Changes to a minibinder against a DUF7083 domain-containing protein

Target, a DUF7083 domain-containing protein from Schistosomatidae (possibly one domain of it): MDPSKIELLLEQQLKLMQTLTAIKVTPPLQPSRSSSTTAPSVDGIANSLAEFCYDPDVNNTFEMWFRHYEGLFKFDFANQDDAWKVRVLLRKLGATELDKYCNLILPLNPRDRSFADTVQTLSQHFGDNSLLFNTGY

Starting binder, 70 residues: SLSAAERRRRAIRAFRRFLAVSDEYVRKVLSGSISEREREDLLDMAEILYRHALRLVRAVKREERRERRQ

Co-folded model of the target and the binder:
């Protein structure tokens, strides 16, 4: 499939989802955002975290990356649910890493896993690889 | 380095992941079987997958332009 066609279809489908939200929800989601003061935007938070790009040759493993932010997830995000925390993690995975993670957990979807399970799987797959047989490329 | 074929395959996989979430959202909204929490989760997840797919597609387009200039 042509890359420019894929880009167009991506935009059209996202607009459809947003349009369906506006039509089917009464009142519209935007006015109900009065409770948004309790849940910060994933995009806003994601901008304060470095992107995770796996490179075990220089010790760029998920555990080392997550260690920088463990206090953030445990204390600063303590009031956020698992799904929100998972979305922050997934938003910060590099494109290669998200592709590999999504393939690894099939038939499960990323959004169906707890934060603890997500962290455990990412740590195991994108680890220092003390076993030569792990092909986590 | 990734081959051009592998870059395209990754972009197509990312696109399909986005479509799967989008399709679930549309079906559940139209059938009236979606909670507010599930709706927010599916929209947020779709946006994450949209951004990843877009990055991969743009990388494919950039690489194809570079190869044509050779």
């Amino acid at each position: 499939m042509d890359p420019s066609k894929i880009e167009l279809l991506l935009e059209q489908q996202l607009k459809l989802m947003q349009t369906l939200t506006a039509i089917k929800v009464t009142p519209p989601l935007q006015p109900s955002r009065s409770s948004s003061t309790t849940a910060p935007s994933v995009d806003g938070i994601a901008n304060s975290l470095a992107e995770f790009c796996y490179d075990p040759d220089v010790n760029n493993t998920f555990e080392m990356w997550f260690r920088h932010y463990e206090g953030l997830f445990k204390f600063d995000f303590a009031n956020q649910d698992d799904a929100w925390k998972v979305r922050v993690l997934l938003r910060k995975l590099g494109a290669t890493e998200l592709d590999k993670y999504c393939n690894l957990i099939l038939p499960l979807n990323p959004r169906d896993r707890s934060f603890a399970d997500t962290v455990q799987t990412l740590s195991q797959h994108f680890g220092d690889n003390s076993l030569l047989f792990n092909t986590g490329y | 380095s990734l081959s051009a074929a592998e870059r395209r395959r990754r972009a197509i996989r990312a696109f399909r992941r986005f479509l799967a979430v989008s399709d679930e959202y549309v079906r559940k909204v139209l059938s009236g079987s979606i909670s507010e929490r599930e709706r927010e989760d599916l929209l947020d997840m779709a946006e994450i997958l949209y951004r990843h797919a877009l990055r991969l597609v743009r990388a494919v387009k950039r690489e194809e332009r570079r190869e044509r200039r050779q």

The site has two parts. The target's N-terminal helix offers a largely hydrophobic stripe, including I6, L10, L14, M17 and L20, while the rest of the target contributes charged residues such as D43, R87, R91, D99 and R111. Both binder helices touch both parts. Below, residues belong to the binder unless marked as the target's. All structures and effects on binding are computed, so they are plausible guesses rather than measurements.

1. With E to R at position 24, Y to W at position 25 and A to G at position 46, the binder is predicted to be far inferior. In the starting design, E24 pairs with target R111, Y25 and A46 rest on target M17, and Y25 hydrogen-bonds to target T21. The variant cannot be placed reliably, so charge repulsion, a bulkier ring and a helix-loosening glycine are only possible causes. The starting design remains the incumbent.

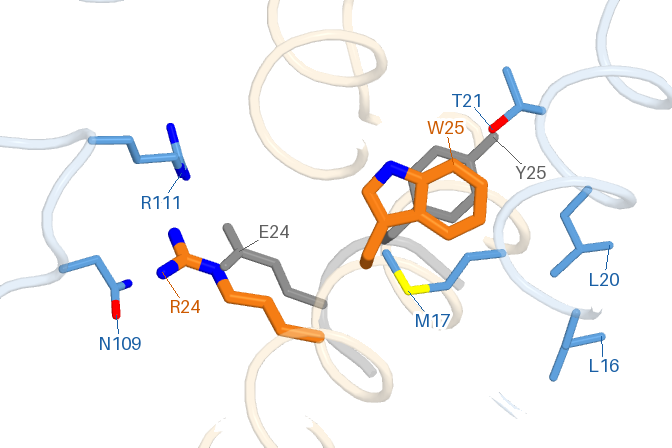
Y to W at position 25 and E to R at position 24 near target M17, T21 and R111, with old side chains gray, new ones orange and target residues blue. These views use one predicted model apiece and draw its polar contacts as dashes; the description keeps to bonds found in a majority of the models.

2. Predicted binding after I to E at position 12 and E to R at position 40 is stronger. I12 only grazes target I6, whereas E12 hydrogen-bonds to the backbone of target M1. E40 brushes target R33, and R40 has no steady partner. Elsewhere, L19 and D23 gain contacts with target Q13, and L30 with target L20, suggesting that the first helix sits better. Both changes carry forward.

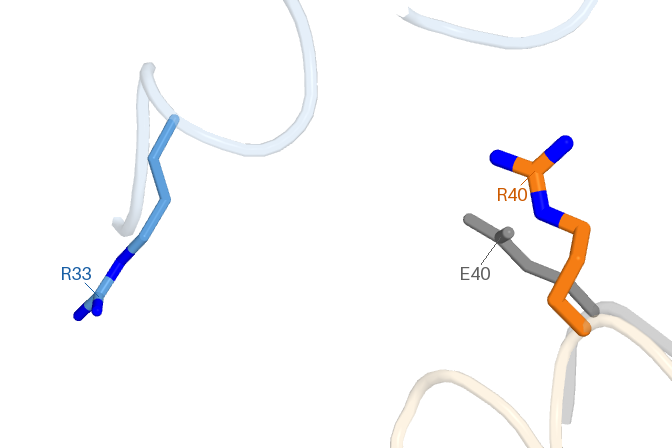
E to R at position 40, with target R33.

3. The variant with F to N at position 18 and R to H at position 55 is expected to be far less able to bind. In the incumbent, F18 lies against target L10, Q13, L14 and M17, and R55 forms a salt bridge with target E51. No trustworthy pose emerges, but a small polar asparagine seems ill suited to that hydrophobic patch, and a mostly neutral histidine is a poor salt-bridge partner. The incumbent stays.

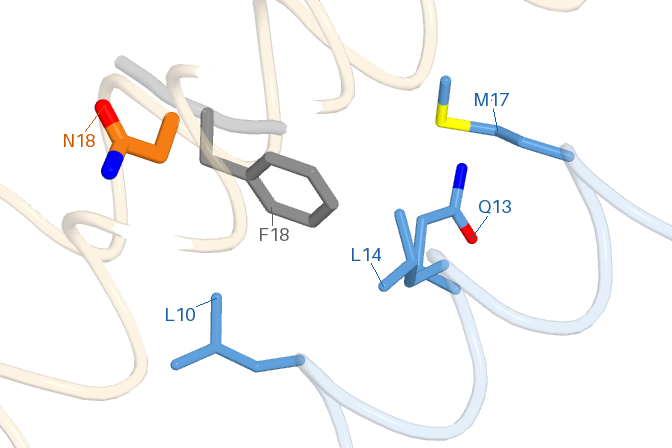
F to N at position 18, laid onto the earlier pose beside target L10, Q13, L14 and M17.

4. Changing L to Y at position 43, D to E at position 44 and L to K at position 54 leaves a stronger predicted binder. Y43 lies against target M17, which leucine hardly reaches. E44 keeps the salt bridge to target R87. K54 trades leucine's contact with target E7 for a salt bridge to target E11, a plausible fit for this acidic stretch. Y50 also gains a hydrogen bond to target E11, H52 one to the backbone of target A95, and D41 a salt bridge to target R111. The credit cannot be divided, and all three changes enter the incumbent.

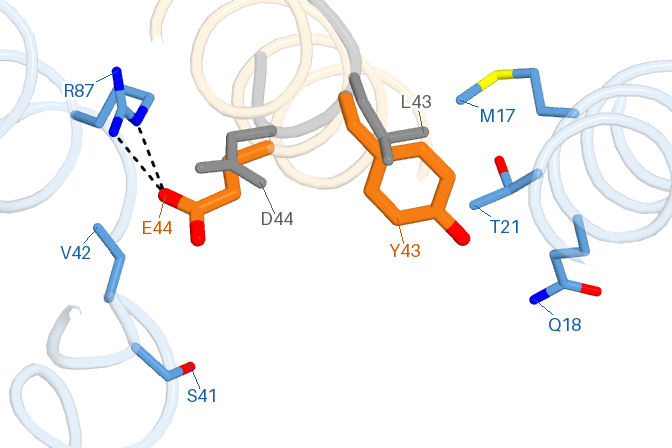
D to E at position 44 and L to Y at position 43, with target M17, T21 and R87.

5. Changing L to S at position 19, R to N at position 58 and V to Y at position 60 makes modelled binding neither clearly tighter nor looser. S19 lets go of target Q13, and N58 loses the salt bridge to target E7. Y60 keeps valine's contact with target P3 and also reaches target I6 and the M1 backbone, perhaps offsetting those losses. The incumbent is kept.

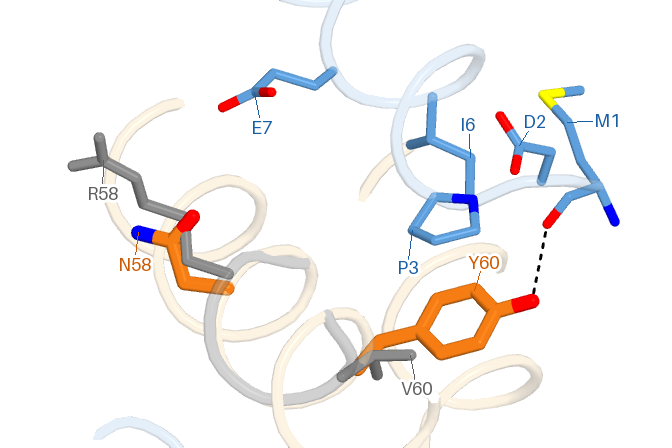
V to Y at position 60 and R to N at position 58, with target M1, P3, I6 and E7.

6. With D to S at position 23, K to T at position 54 and K to H at position 61, the binder is predicted to be far inferior. S23 still hydrogen-bonds to target Q13, but the lysines' salt bridges to target E11 and E7 vanish. The binder shifts, putting T54 on target L29 and H61 on target T19. The two positive charges may together help align it along the target helix. Nothing carries forward.

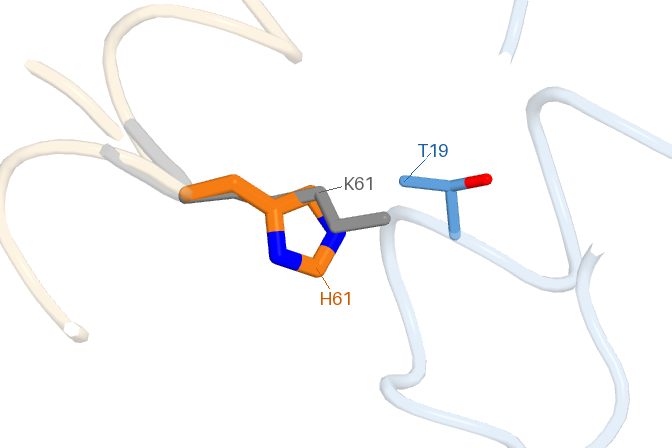
K to H at position 61 near target T19, with the old binder laid onto the new pose.

7. Computed binding after E to A at position 12, V to L at position 26 and Y to P at position 43 is much weaker. A12 loses the hydrogen bond to target M1, and P43 scarcely reaches target M17, where tyrosine rests. L26 adds target M17 to valine's contacts with target L16 and L20. Proline may also distort the second helix, though its effect is not isolated. The incumbent stands.

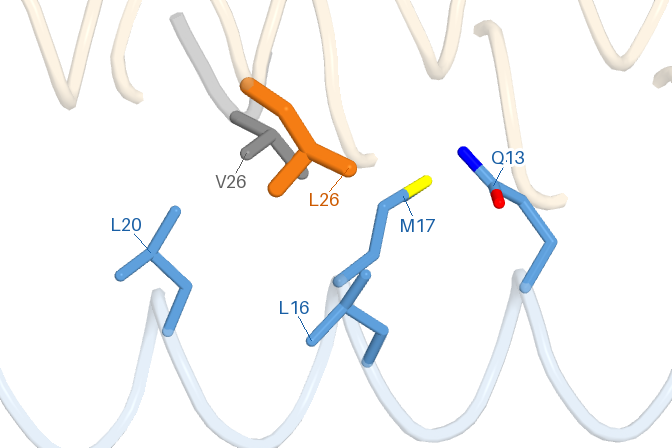
V to L at position 26, with target L16, M17 and L20.

8. The variant with E to R at position 24 and V to L at position 26 is expected to be far less able to bind. The salt bridge to target R111 gives way to two neighbouring positive charges, a likely penalty. L26 again adds target M17, but both designs containing it fare badly, so crowding is also possible. Neither change is kept.

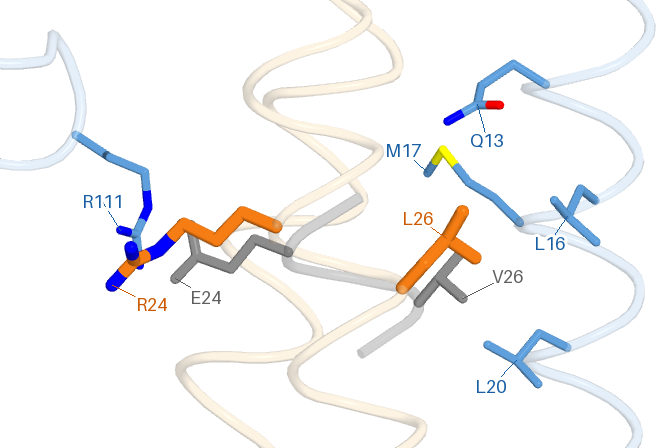
V to L at position 26 and E to R at position 24, with target M17, L20 and R111.

9. Changing R to L at position 8 and F to M at position 18 leaves a weaker predicted binder. L8 still touches target P3 but loses the hydrogen bond to the backbone of target M1. M18 keeps target L10 and Q13 and loses target M17, suggesting that a flexible chain covers this patch less well than a ring. The incumbent stays.

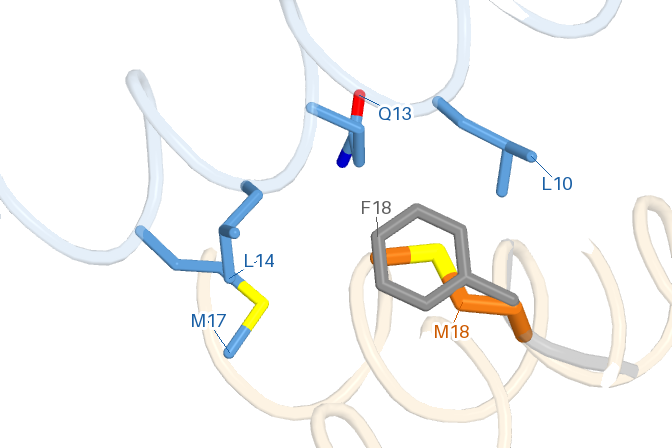
F to M at position 18, with target L10, Q13, L14 and M17.

10. Changing F to V at position 18 and V to I at position 57 makes modelled binding looser than the incumbent's. Of phenylalanine's partners, V18 retains only target L10. I57 adds target L10 to its contacts with target P3, I6 and E7, while R40 loses the incumbent's hold on target A39 and P40. Reduced coverage at position 18 is again a plausible cause. Both changes are dropped.

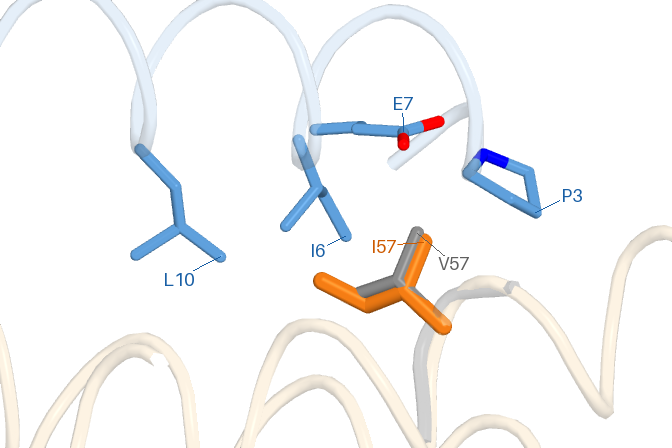
V to I at position 57, with target P3, I6, E7 and L10.

11. With R to L at position 39, D to S at position 41 and E to L at position 47, the binder is predicted to be inferior. Position 39 switches from target V25 to target L29. S41 replaces salt bridges to target R87 and R111 with a hydrogen bond to the former, and V29 and L30 come away from target L20. L47 removes a negative charge near target D43, but any relief appears too small to compensate. The incumbent holds.

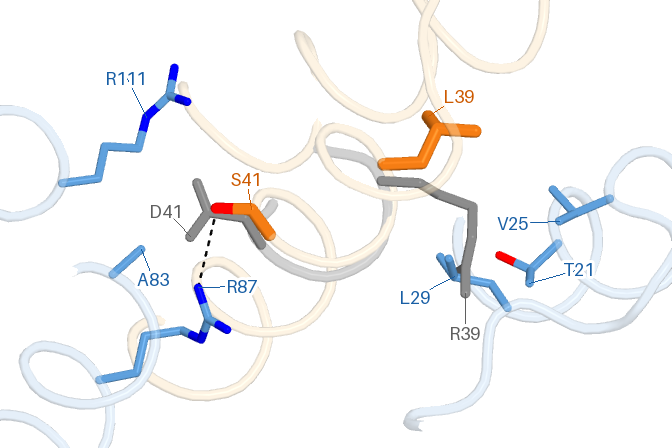
D to S at position 41 and R to L at position 39, with target V25, L29, R87 and R111.

12. Predicted binding after R to N at position 10, D to S at position 41 and V to A at position 60 is about the same. N10 gives up arginine's bonds to target T96 and D99, S41 again only hydrogen-bonds to target R87, and A60 still touches target P3. A new salt bridge from E44 to target R91 may compensate, or the lost pairs may matter little. The incumbent is unchanged.

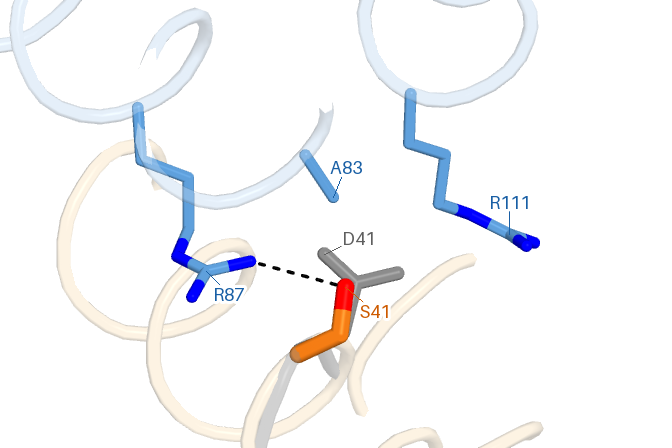
D to S at position 41, with target A83, R87 and R111.

13. The variant with M to K at position 45, R to E at position 51 and L to H at position 56 is expected to be far less able to bind. In the incumbent, M45 nestles against target R87, L90 and R111, R51 pairs with target D43, and L56 covers target A95. The binder moves, and none of the new residues finds a steady partner. Lysine between arginines and glutamate beside aspartate could each be repelled. The changes are discarded.

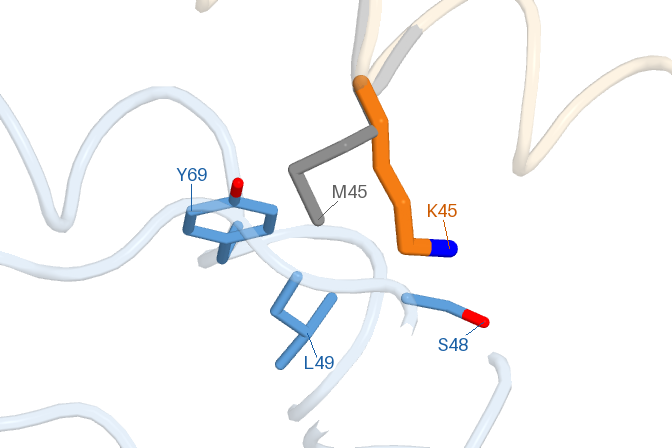
M to K at position 45 with target S48, L49 and Y69, the old binder laid onto the new pose.

14. Changing L to H at position 19 and D to S at position 41 leaves a binder predicted to be about equally good. H19 lies against target Q13 as leucine does. S41 once more trades its salt bridges for a hydrogen bond to target R87. Since it is tolerated here and in design 12, the loss in design 11 more likely involves position 39 or 47. The incumbent stays.

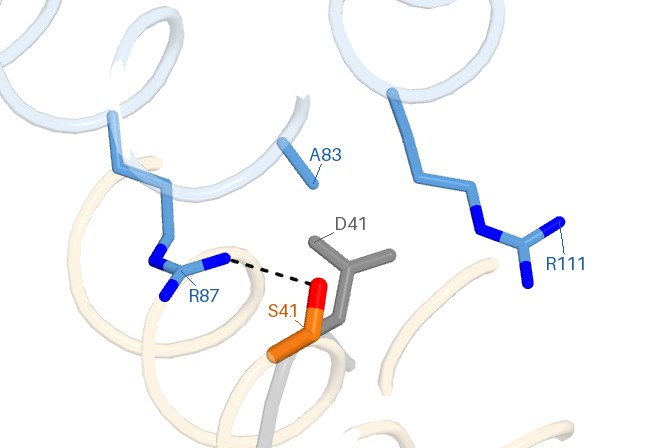
D to S at position 41, shown beside target A83, R87 and R111.

15. Changing L to I at position 30 and K to Q at position 54 makes modelled binding neither clearly tighter nor looser. I30 preserves the contact with target L20. Q54 loses the salt bridge to target E11, and Y50 its hydrogen bond there. That bridge therefore seems dispensable, and unlikely to explain design 4 or 6 alone. Neither change carries forward.

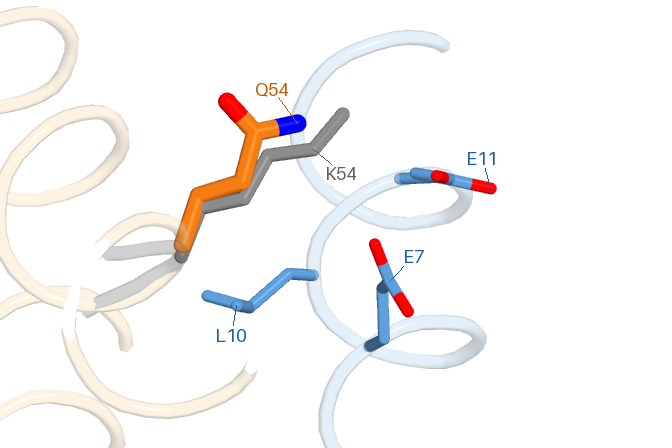
K to Q at position 54, with target E7, L10 and E11.

16. With R to K at position 13, D to H at position 23 and E to I at position 44, the binder is predicted to be far inferior. K13 keeps the charge but loses arginine's bonds to target D99 and N103. H23 loses the hydrogen bond to target Q13, and I44 the salt bridge to target R87. Losing polar anchors across the site at once probably explains the drop. The incumbent stands.

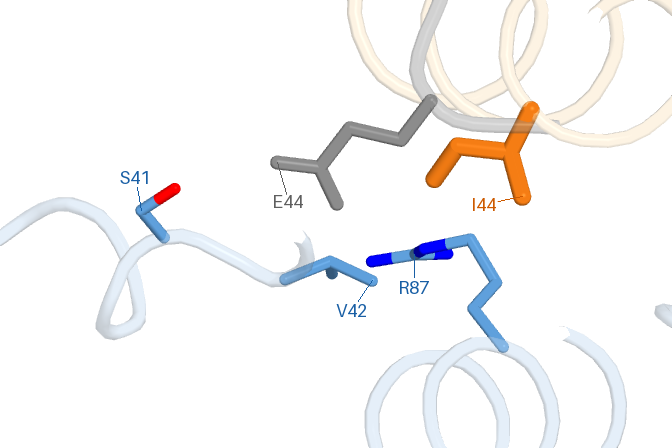
E to I at position 44, with target S41, V42 and R87.

17. Computed binding after F to L at position 18 and K to H at position 61 is weaker. L18 only grazes target L10, where phenylalanine spans target L10, Q13 and M17. H61 stays on target P3 but lacks the salt bridge to target E7. Either loss could be responsible, and the incumbent is kept.

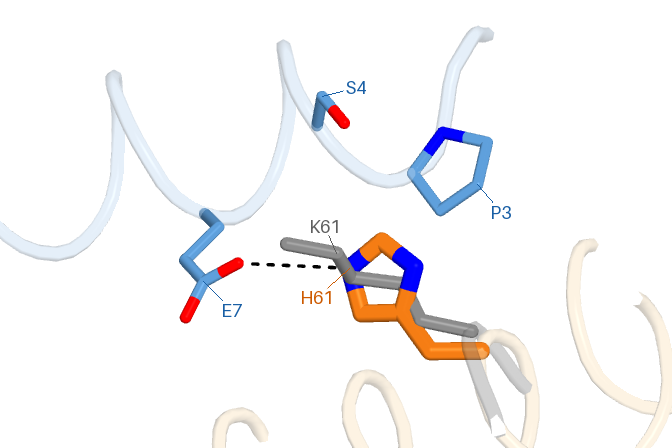
K to H at position 61, with target P3, S4 and E7.

18. The variant with S to Q at position 22, Y to L at position 50 and E to K at position 64 is expected to be less able to bind. Q22 keeps serine's contacts with target Q13 and M17, but its bulk may disturb D23, which loses its hydrogen bond to target Q13. L50 retains target L10 and L14 but cannot hydrogen-bond to target E11. Position 64 hardly meets the target either way. The incumbent stays.

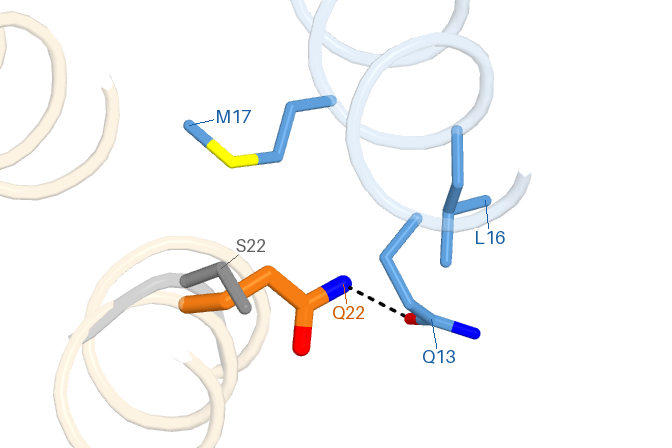
S to Q at position 22, with target Q13, L16 and M17.

The best overall is design 4, predicted to bind far better than the start. It carries I to E at position 12, E to R at position 40, L to Y at position 43, D to E at position 44 and L to K at position 54.

Final binder: SLSAAERRRRAERAFRRFLAVSDEYVRKVLSGSISERERRDLYEMAEILYRHAKRLVRAVKREERRERRQ

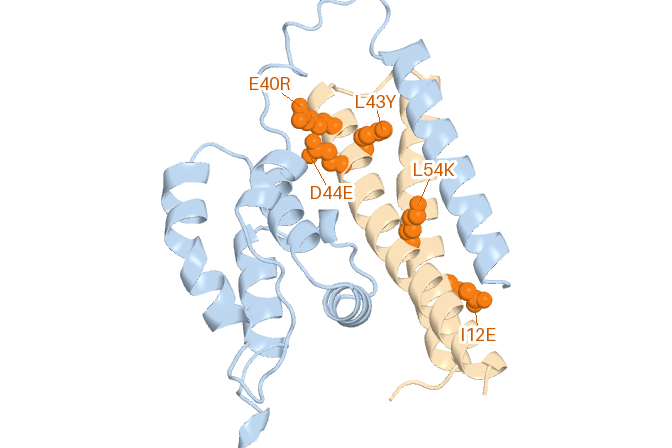
The final complex, with the target pale blue, the binder pale orange and side chains that differ from the start as orange spheres.

The predictions favor hydrophobic cover along the target's N-terminal helix, although every design combines changes, so individual roles are inferred. They prefer phenylalanine at position 18, over target L10, Q13 and M17: designs with N, M, V or L there all fare worse. Tyrosines at positions 25, 43 and 50 extend that cover, alongside compact residues at 22, 26 and 46.

Around this core, they favor matched polar partners: E12 for the target M1 backbone, D23 for target Q13, E24 for target R111, E44 for target R87, R13 for target D99, R51 for target D43 and K61 for target E7, with an uncharged M45 against target L90. Positions 10, 19, 30, 41, 54, 58 and 60 appear more forgiving. The predictions argue against shrinking position 18, placing positive charge beside target R111, putting proline or glycine within the second helix, and removing several of those polar anchors together.